# Antibody swaps against a Lysinibacillus phage-like protein

The target is a phage-like protein from Lysinibacillus: MPQYKKDDHIINATEKAYEVLYASRGYVPTTEESEYIELYGLSYEELDALQNEMLKKFLDQEEIEYKSRATKKELIALILGDEGVMDGTNGTENTHSNESK

The starting antibody Fv, with heavy (HC) and light (LC) chains each numbered sequentially: VH: EVKLQQSGAELVKPGASVKLSCTASGFSSNVLLSHWVKQRPGQGLEWIGRIIIYYGKTKYDPKFQGKATITVDMYSNIAYLRLTSLTSEDTAVYYCGREDNRNNTLLWGAGTTVTVSS VL: DIELTQSPSSVPVTLGESVSISCRSSTSLEDLNSKTRLYWFLQRPGQSPQLLIYYATNRSSGVSDRFSGSGSGTDFTLRISRVEAGDFGVYYCLQRSHKPHTFGSGTKLEIK

Predicted starting complex, target first:
């Protein structure tokens, strides 16, 4: 959905909604990155309730790689650390990619 | 339980650099955030930045861009804060914080005093 | 930057009294995921900060139920019931909903 900006405020709106509601209020189209996303501190259940696009946007913001076809479970594991991946042993992935030393 | 041990006090001259360390022990292999915070004498707390220890990814307050560099040695479980081009404004206590993003715990070290004097 | 204004800057309190302290944000602290990332810390004299409250209202593990956080949006309150000797020090709020993360100006709780 396209983004529009006024001062520091960014909204998402359809082009029609922008033309009707926001253009006269001083919003303009923007490709500027949206506000900072923070997903650390959310539980598994809270992360699972988010759209995959939000999880990916956070991972992109943090420059953390993920598979293009990653499932939601896989995306959440990158944020929280799967127990098998994050316990300092080889989980479901190569140890050098997911272990803390 | 997690314990945080920070390196000892530093007395340094203006223009020098210093590297502070924060050693963590007693934690599991969770994905953890390590934070750094500054407190000038008689002043409040200022967030400097943080590193995601497992990934080495950093974020900084823009005021500290170019001043501070946060790194980590994942093997030894040590987070570092490097401060460059020191001035009297850098005289402060620097606290490291360690956060487990799955259970919302945040622990702080005892702080490292840096004194910049000519 | 997001400004957090704490009030009062200092408050003298008698042991056993209850007190409330305020943290006001220049913008809403509800993030894009409807999470309010507002934290309260106590820094006792000569000590590092101790986390009391996370996400505006949740007590950190091991923190007495004499501490409670409330508020949303831009206005937040920390209430300390039945103040004890260990409660004196400087209280800071911290927001992590927006970059850069910012601390409030501090409220000193001192013995009356």
């Amino acid at each position: 959905m396209p983004q529009y900006k006024k001062d520091d405020h960014i909204i998402n709106a359809t082009e029609k909604a922008y033309e009707v509601l926001y253009a006269s209020r001083g919003y303009v189209p923007t490709t500027e990155e949206s506000e900072y996303i923070e997903l650390y501190g959310l539980s598994y259940e809270e992360l699972d309730a988010l759209q995959n696009e939000m999880l990916k946007k956070f991972l992109d913001q943090e420059e953390i790689e993920y598979k293009s076809r990653a499932t939601k479970k896989e995306l959440i594991a990158l944020i929280l650390g799967d127990e098998g991946v994050m316990d300092g042993t080889n989980g479901t992935e190569n140890t050098h990619s997911n272990e803390s030393k | 339980e997690v314990k945080l041990q920070q390196s000892g006090a530093e007395l340094v001259k203006p223009g020098a650099s210093v590297k502070l360390s924060c050693t963590a022990s007693g934690f599991s292999s969770n994905v953890l955030l390590s934070h750094w915070v500054k407190q000038r004498p008689g002043q409040g707390l200022e967030w400097i930045g943080r590193i995601i220890i497992y990934y080495g990814k950093t974020k900084y307050d823009p005021k500290f861009q170019g001043k501070a560099t946060i790194t980590v040695d994942m093997y030894s479980n040590i987070a570092y804060l490097r401060l460059t081009s020191l001035t009297s404004e850098d005289t402060a206590v620097y606290y490291c914080g360690r956060e487990d993003n799955r259970n919302n715990t945040l622990l702080w070290g005892a702080g490292t005093t840096v004194t910049v004097s000519s | 930057d997001i400004e957090l204004t704490q009030s009062p800057s200092s408050v003298p309190v008698t042991l056993g009294e209850s007190v409330s302290i305020s943290c006001r944000s220049s913008t809403s602290l509800e993030d894009l995921n409807s999470k309010t990332r507002l934290y309260w810390f106590l820094q006792r004299p000569g000590q590092s900060p101790q986390l009391l409250i996370y996400y505006a209202t949740n007590r950190s593990s091991g923190v007495s139920d004499r501490f409670s956080g409330s508020g949303s949006g831009t206005d937040f309150t920390l209430r300390i019931s039945r103040v004890e000797a260990g409660d004196f020090g400087v209280y800071y709020c911290l927001q992590r909903s927006h970059k850069p993360h910012t601390f409030g100006s501090g409220t000193k709780l001192e013995i009356k």

All structures and binding effects described here are computed predictions, and none has been measured.

## LC CDR1 and HC CDR3

What does the swap LC N33A do to the starting design?

The candidate ranks higher and becomes the running best. Alanine touches target L50, as asparagine did, but the pose shifts, bringing HC V31 against target L80 and G81 and LC L32 against target M54. A small nonpolar side chain may settle more easily beside the leucine.

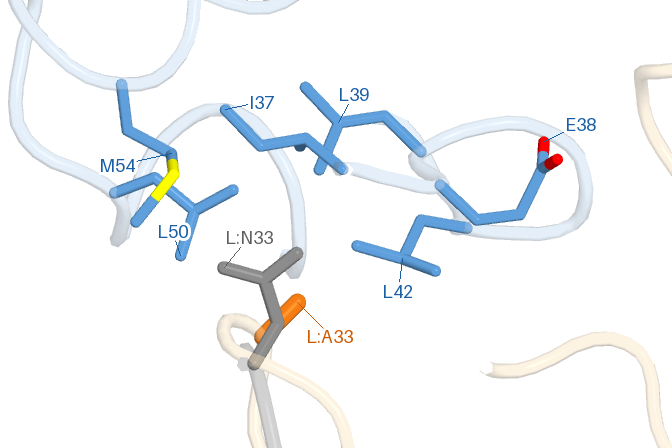
LC N33A is shown near target L42, L50 and M54, with the old side chain gray, the new one orange and target residues blue. These views use one predicted model apiece and draw its polar contacts as dashes; the description keeps to bonds found in a majority of the models.

How do HC N101Y and LC R37Y fare together?

They are superior by the score, and both carry forward. HC Y101 keeps asparagine's contact with target Y40 and its hydrogen bond to the I79 backbone, trading bonds to target G41 for packing against G41 and L80. LC Y37 preserves arginine's bonds to the target E38 and Y40 backbones and now also lies against Y40. Aromatic packing plausibly suits this loop, though neither swap can take sole credit.

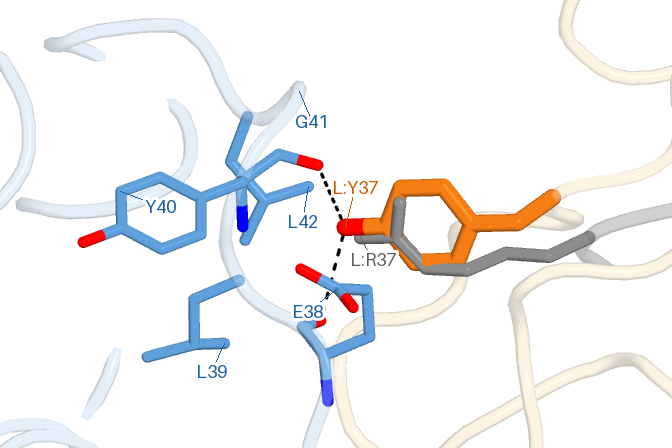
LC R37Y is shown beside the target loop from E38 to L42.

What follows from HC Y101I?

The rank is about the same, so tyrosine stays. In a shifted pose, isoleucine touches only target Y40, giving up G41, L80 and the bond to I79. Tyrosine's longer reach therefore seems dispensable.

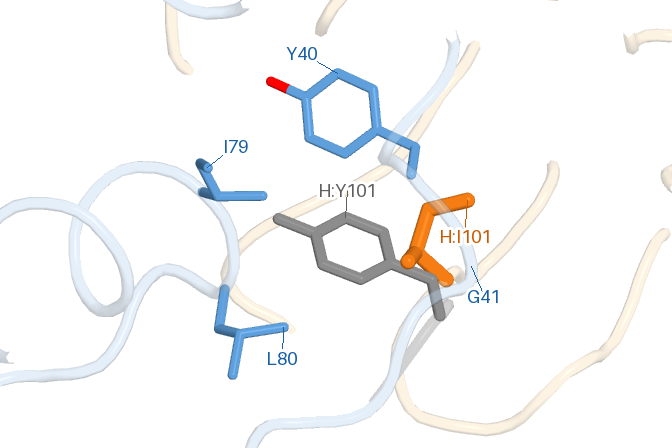
HC Y101I is shown with target Y40, G41, I79 and L80.

Where does HC R50E with HC Y101V rank?

It ranks far lower than the running best. No reliable pose emerges, so the new contacts are unknown. HC R50 had formed a salt bridge with target E62, which glutamate would probably repel, but shortening HC Y101 may also contribute.

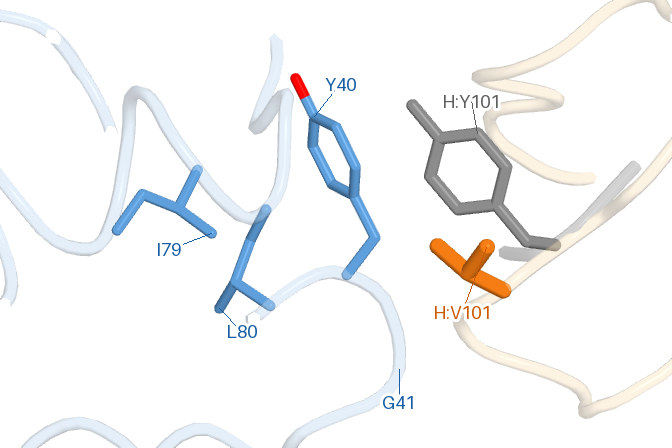
HC Y101V is shown near target Y40, G41, I79 and L80.

## Around target Y40

How does HC L33R compare with the running best?

It is expected to be a much weaker binder. Arginine keeps leucine's contact with target Y40 and adds a salt bridge to target E38. However, the pose moves: HC I52 leaves target Y40, and HC Y101 bonds to the backbone of target L80 instead of I79. A long, charged side chain seems to disturb more than its salt bridge repays.

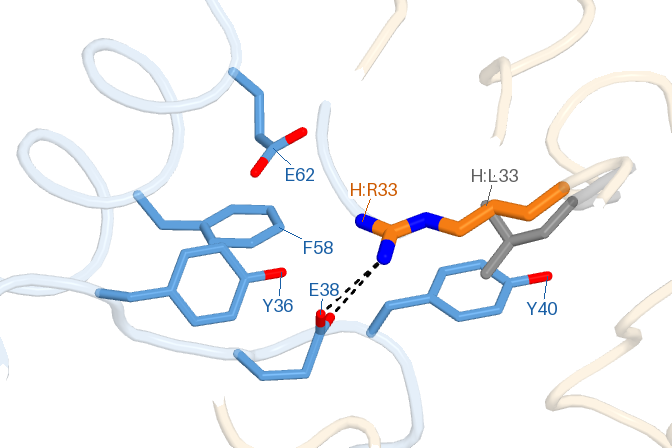
HC L33R is shown with target E38, Y40 and E62, the old binder overlaid on the new pose.

What happens with HC L33G and LC L32D?

The candidate is far inferior by the score and cannot be placed on the target with confidence. HC L33 had rested against target Y40, and LC L32 against target M54. Glycine removes a hydrophobic side chain, while aspartate puts charge where methionine was the partner; either could be costly.

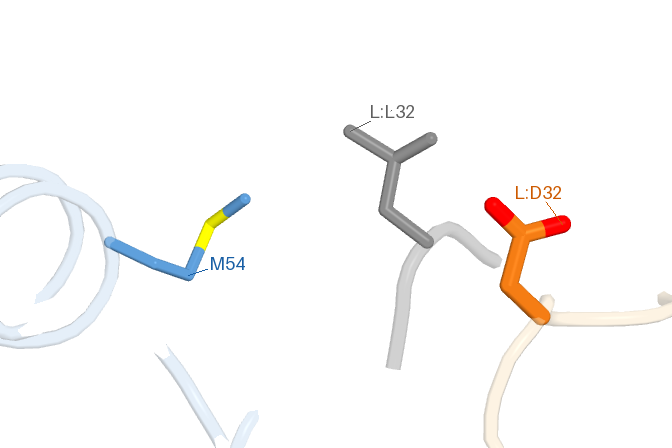
LC L32D is shown near target M54, the variant overlaid on the earlier pose.

What is predicted for HC V31I with HC K57I?

This pair ranks lower. HC I31 meets target Y40, L80 and G81, just as valine did. HC I57 exchanges lysine's hold on target E63, including a backbone hydrogen bond, for contact with E62 and I64. The lost bond is a plausible cause, although the swaps are not tested separately.

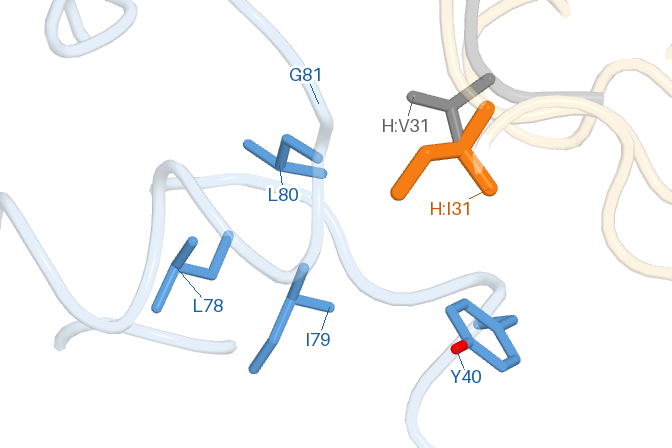
HC V31I is shown with target Y40, L80 and G81, the old binder overlaid on the new pose.

How does a candidate with LC Y37N and LC Y55W do?

Weaker binding is expected. LC W55 lies against target G41 and L42, where tyrosine only grazed the loop. LC N37 still touches target E38 but loses the backbone bonds and the Y40 contact, and in the altered pose LC R96 loses its bond to target Y40. The tryptophan apparently cannot make up for these losses.

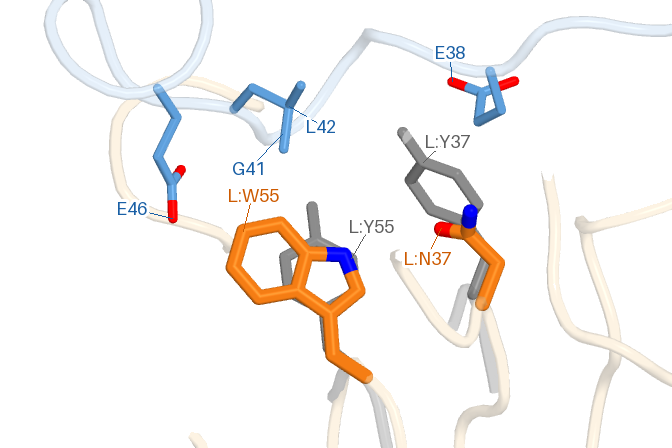
LC Y37N and LC Y55W are shown with target E38, G41 and L42, the old binder overlaid on the new pose.

## HC CDR2 and the target's acidic residues

What comes of HC I52L with LC H101Y?

The score hardly changes, and neither swap is kept. HC L52 retains target Y40 but loses E62. LC Y101 keeps histidine's contact with target Y36 and adds hydrogen bonds to Y36 and E38. The effects may cancel, or both may be small.

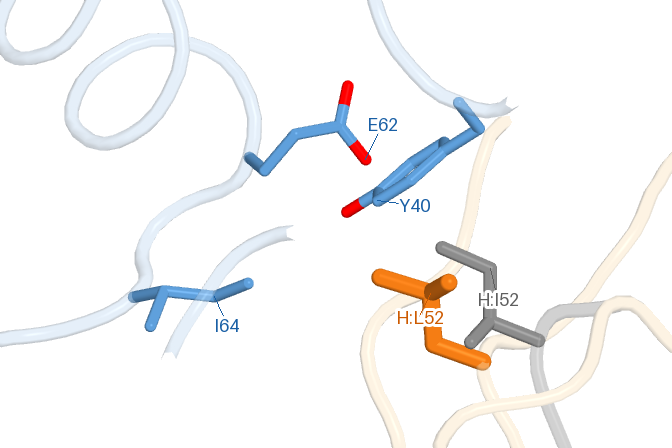
HC I52L is shown with target Y40, E62 and I64.

Where do HC Y55V and LC K35R leave the design?

It ranks much lower. LC R35 reproduces lysine's contact with target L42 and salt bridge to E46. HC V55 only brushes target I64 and cannot make tyrosine's hydrogen bond to the L78 backbone, and neighbouring contacts rearrange as the pose shifts. Losing the tyrosine is the likelier cause.

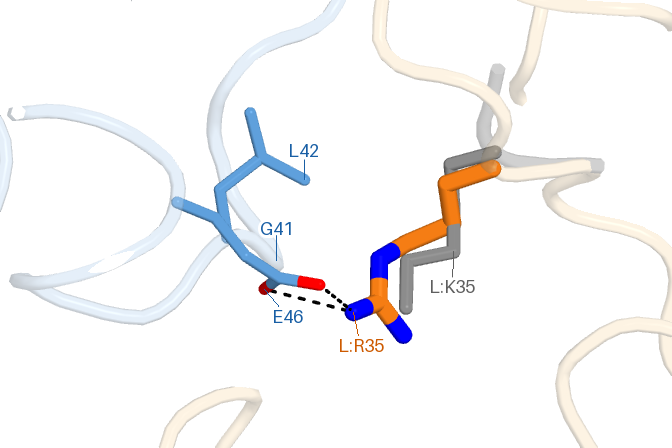
LC K35R is shown with target G41, L42 and E46, the old binder overlaid on the new pose.

What does LC Y55R do on its own?

The result is inferior by the score. Arginine turns a glancing contact into a hydrogen bond to the target G41 backbone and a salt bridge with E46. Yet the binder shifts, separating LC A33 from target L42 and breaking the bond from LC Y37 to target Y40. The local gains seem to cost more useful contacts nearby.

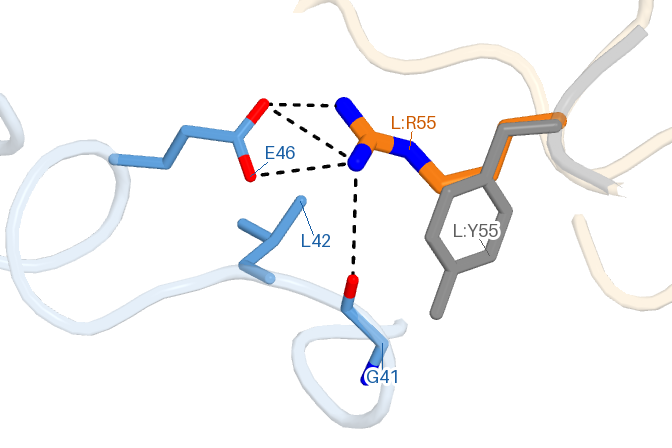
LC Y55R is shown with target G41, L42 and E46, the old binder overlaid on the new pose.

How do HC V31L and HC I52S perform?

The candidate is expected to bind far more weakly, and no dependable pose is found. HC V31 and I52 had both touched target Y40. Small, polar serine may strip away hydrophobic support, though a poor fit of leucine cannot be excluded.

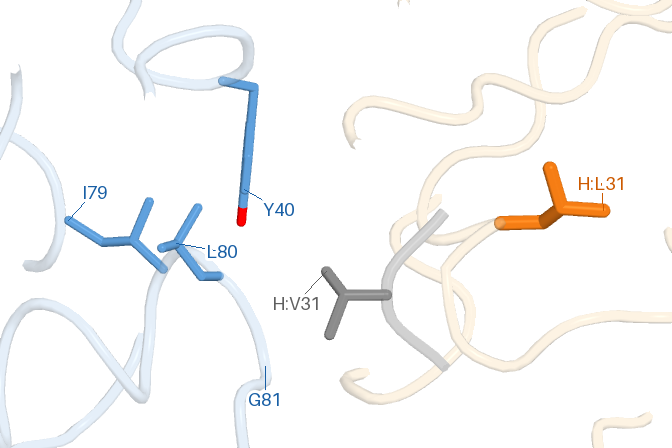
HC V31L is shown with target Y40, L80 and G81, the variant overlaid on the earlier pose.

What is the effect of HC R50L?

It ranks lower. The salt bridge to target E62 disappears, leucine finds no stable partner, and HC K59 loses target Q61 as the pose moves. Together with the earlier glutamate candidate, this suggests that positive charge is useful here.

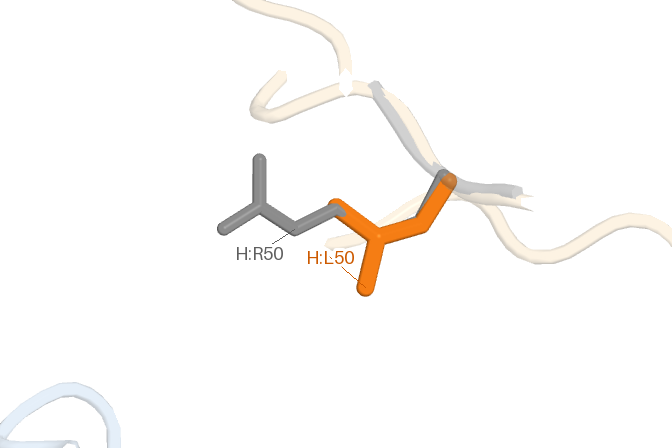
HC R50L is shown with the old binder overlaid on the new pose and no target residue close enough to draw.

What if HC I52L is paired with LC R96Q?

This combination is inferior by the score. HC L52 again loses target E62. LC Q96 merely skims target Y36 and E38, without arginine's salt bridge to E38 or bond to the Y40 backbone. Since HC I52L was tolerated earlier, suspicion falls on LC R96Q, although LC H101Y could have masked a cost then.

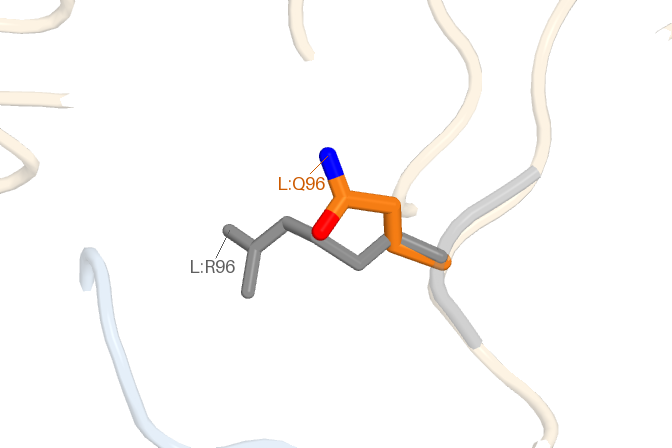
LC R96Q is shown with the old binder overlaid on the new pose and no target residue within drawing range.

## The CDR1 loops of both chains

How does HC V31F with LC D31Q fare?

The candidate is expected to be a stronger binder and becomes the running best. HC F31 leaves target Y40 and adds I79 to valine's contacts with L80 and G81. LC Q31 replaces a negative charge near target E38, resting against that residue and bonding to the target Y36 backbone. The pose also shifts. Better hydrophobic coverage, relief of repulsion, or both could explain the gain.

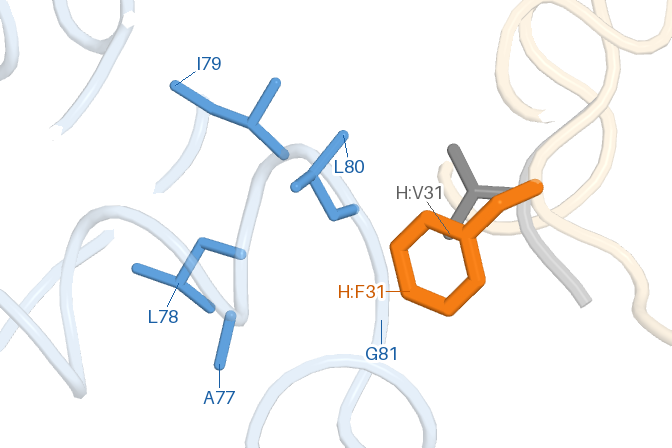
HC V31F is shown beside target A77 through G81, the old binder overlaid on the new pose.

What do HC K57Y and LC Y37M do to this design?

They rank far lower. HC Y57 touches target E63 and I64 but lacks lysine's bond to the E63 backbone. LC M37 stays against target E38 while losing tyrosine's backbone bond and Y40 contact. Both positions trade hydrogen bonding for packing alone, which may explain the drop.

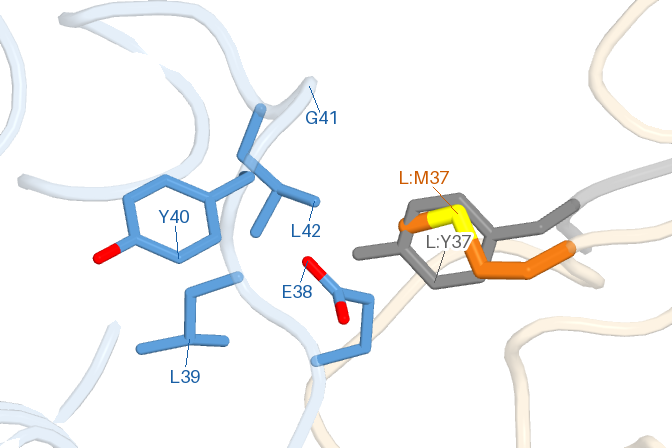
LC Y37M is shown beside target E38 through L42.

Does HC S29N change the ranking?

It ranks about level, and serine stays. Either side chain makes only faint contact with target E83, so this position probably contributes little.

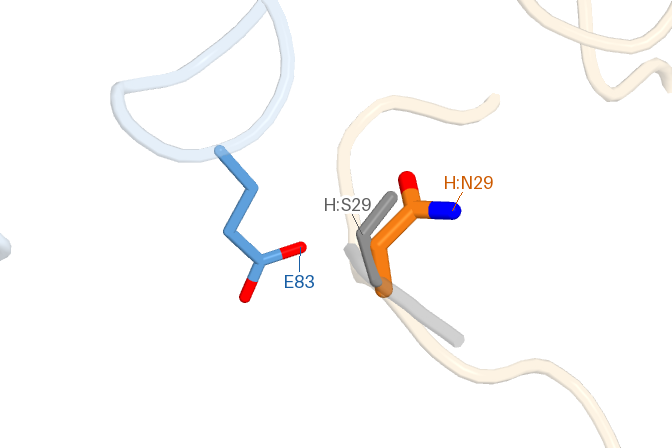
HC S29N is shown near target E83.

## The whole interface

The overall best carries HC V31F and N101Y with LC D31Q, N33A and R37Y. It ranks far higher than the start, and its interface is predicted with confidence.

Its sequence is: VH: EVKLQQSGAELVKPGASVKLSCTASGFSSNFLLSHWVKQRPGQGLEWIGRIIIYYGKTKYDPKFQGKATITVDMYSNIAYLRLTSLTSEDTAVYYCGREDYRNNTLLWGAGTTVTVSS VL: DIELTQSPSSVPVTLGESVSISCRSSTSLEQLASKTYLYWFLQRPGQSPQLLIYYATNRSSGVSDRFSGSGSGTDFTLRISRVEAGDFGVYYCLQRSHKPHTFGSGTKLEIK

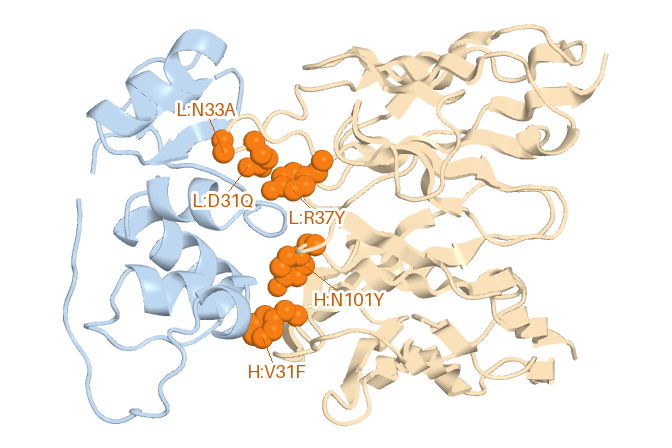
The final complex is shown with the target pale blue, the binder pale orange and side chains that differ from the start as orange spheres.

The predictions favor hydrophobic side chains around target Y40, supplied by HC L33, HC I52, LC Y37 and either tyrosine or isoleucine at HC 101. They also favor a small alanine at LC 33 and, as a pair, aromatic HC F31 against target I79 to G81 and neutral LC Q31 beside target E38.

Around this core, the preferred designs keep positive charges at HC 50, LC 96 and LC 35, facing target E62, E38 and E46 respectively. They also keep hydrogen bonds to the target backbone from LC Y37, HC Y55 and HC K57, although that evidence comes from paired swaps.

The predictions argue against putting charge at HC 33, shrinking HC 33 or 52 to a tiny side chain, or exchanging those backbone bonds for packing alone. A new salt bridge is no guarantee of a higher rank when it displaces established contacts.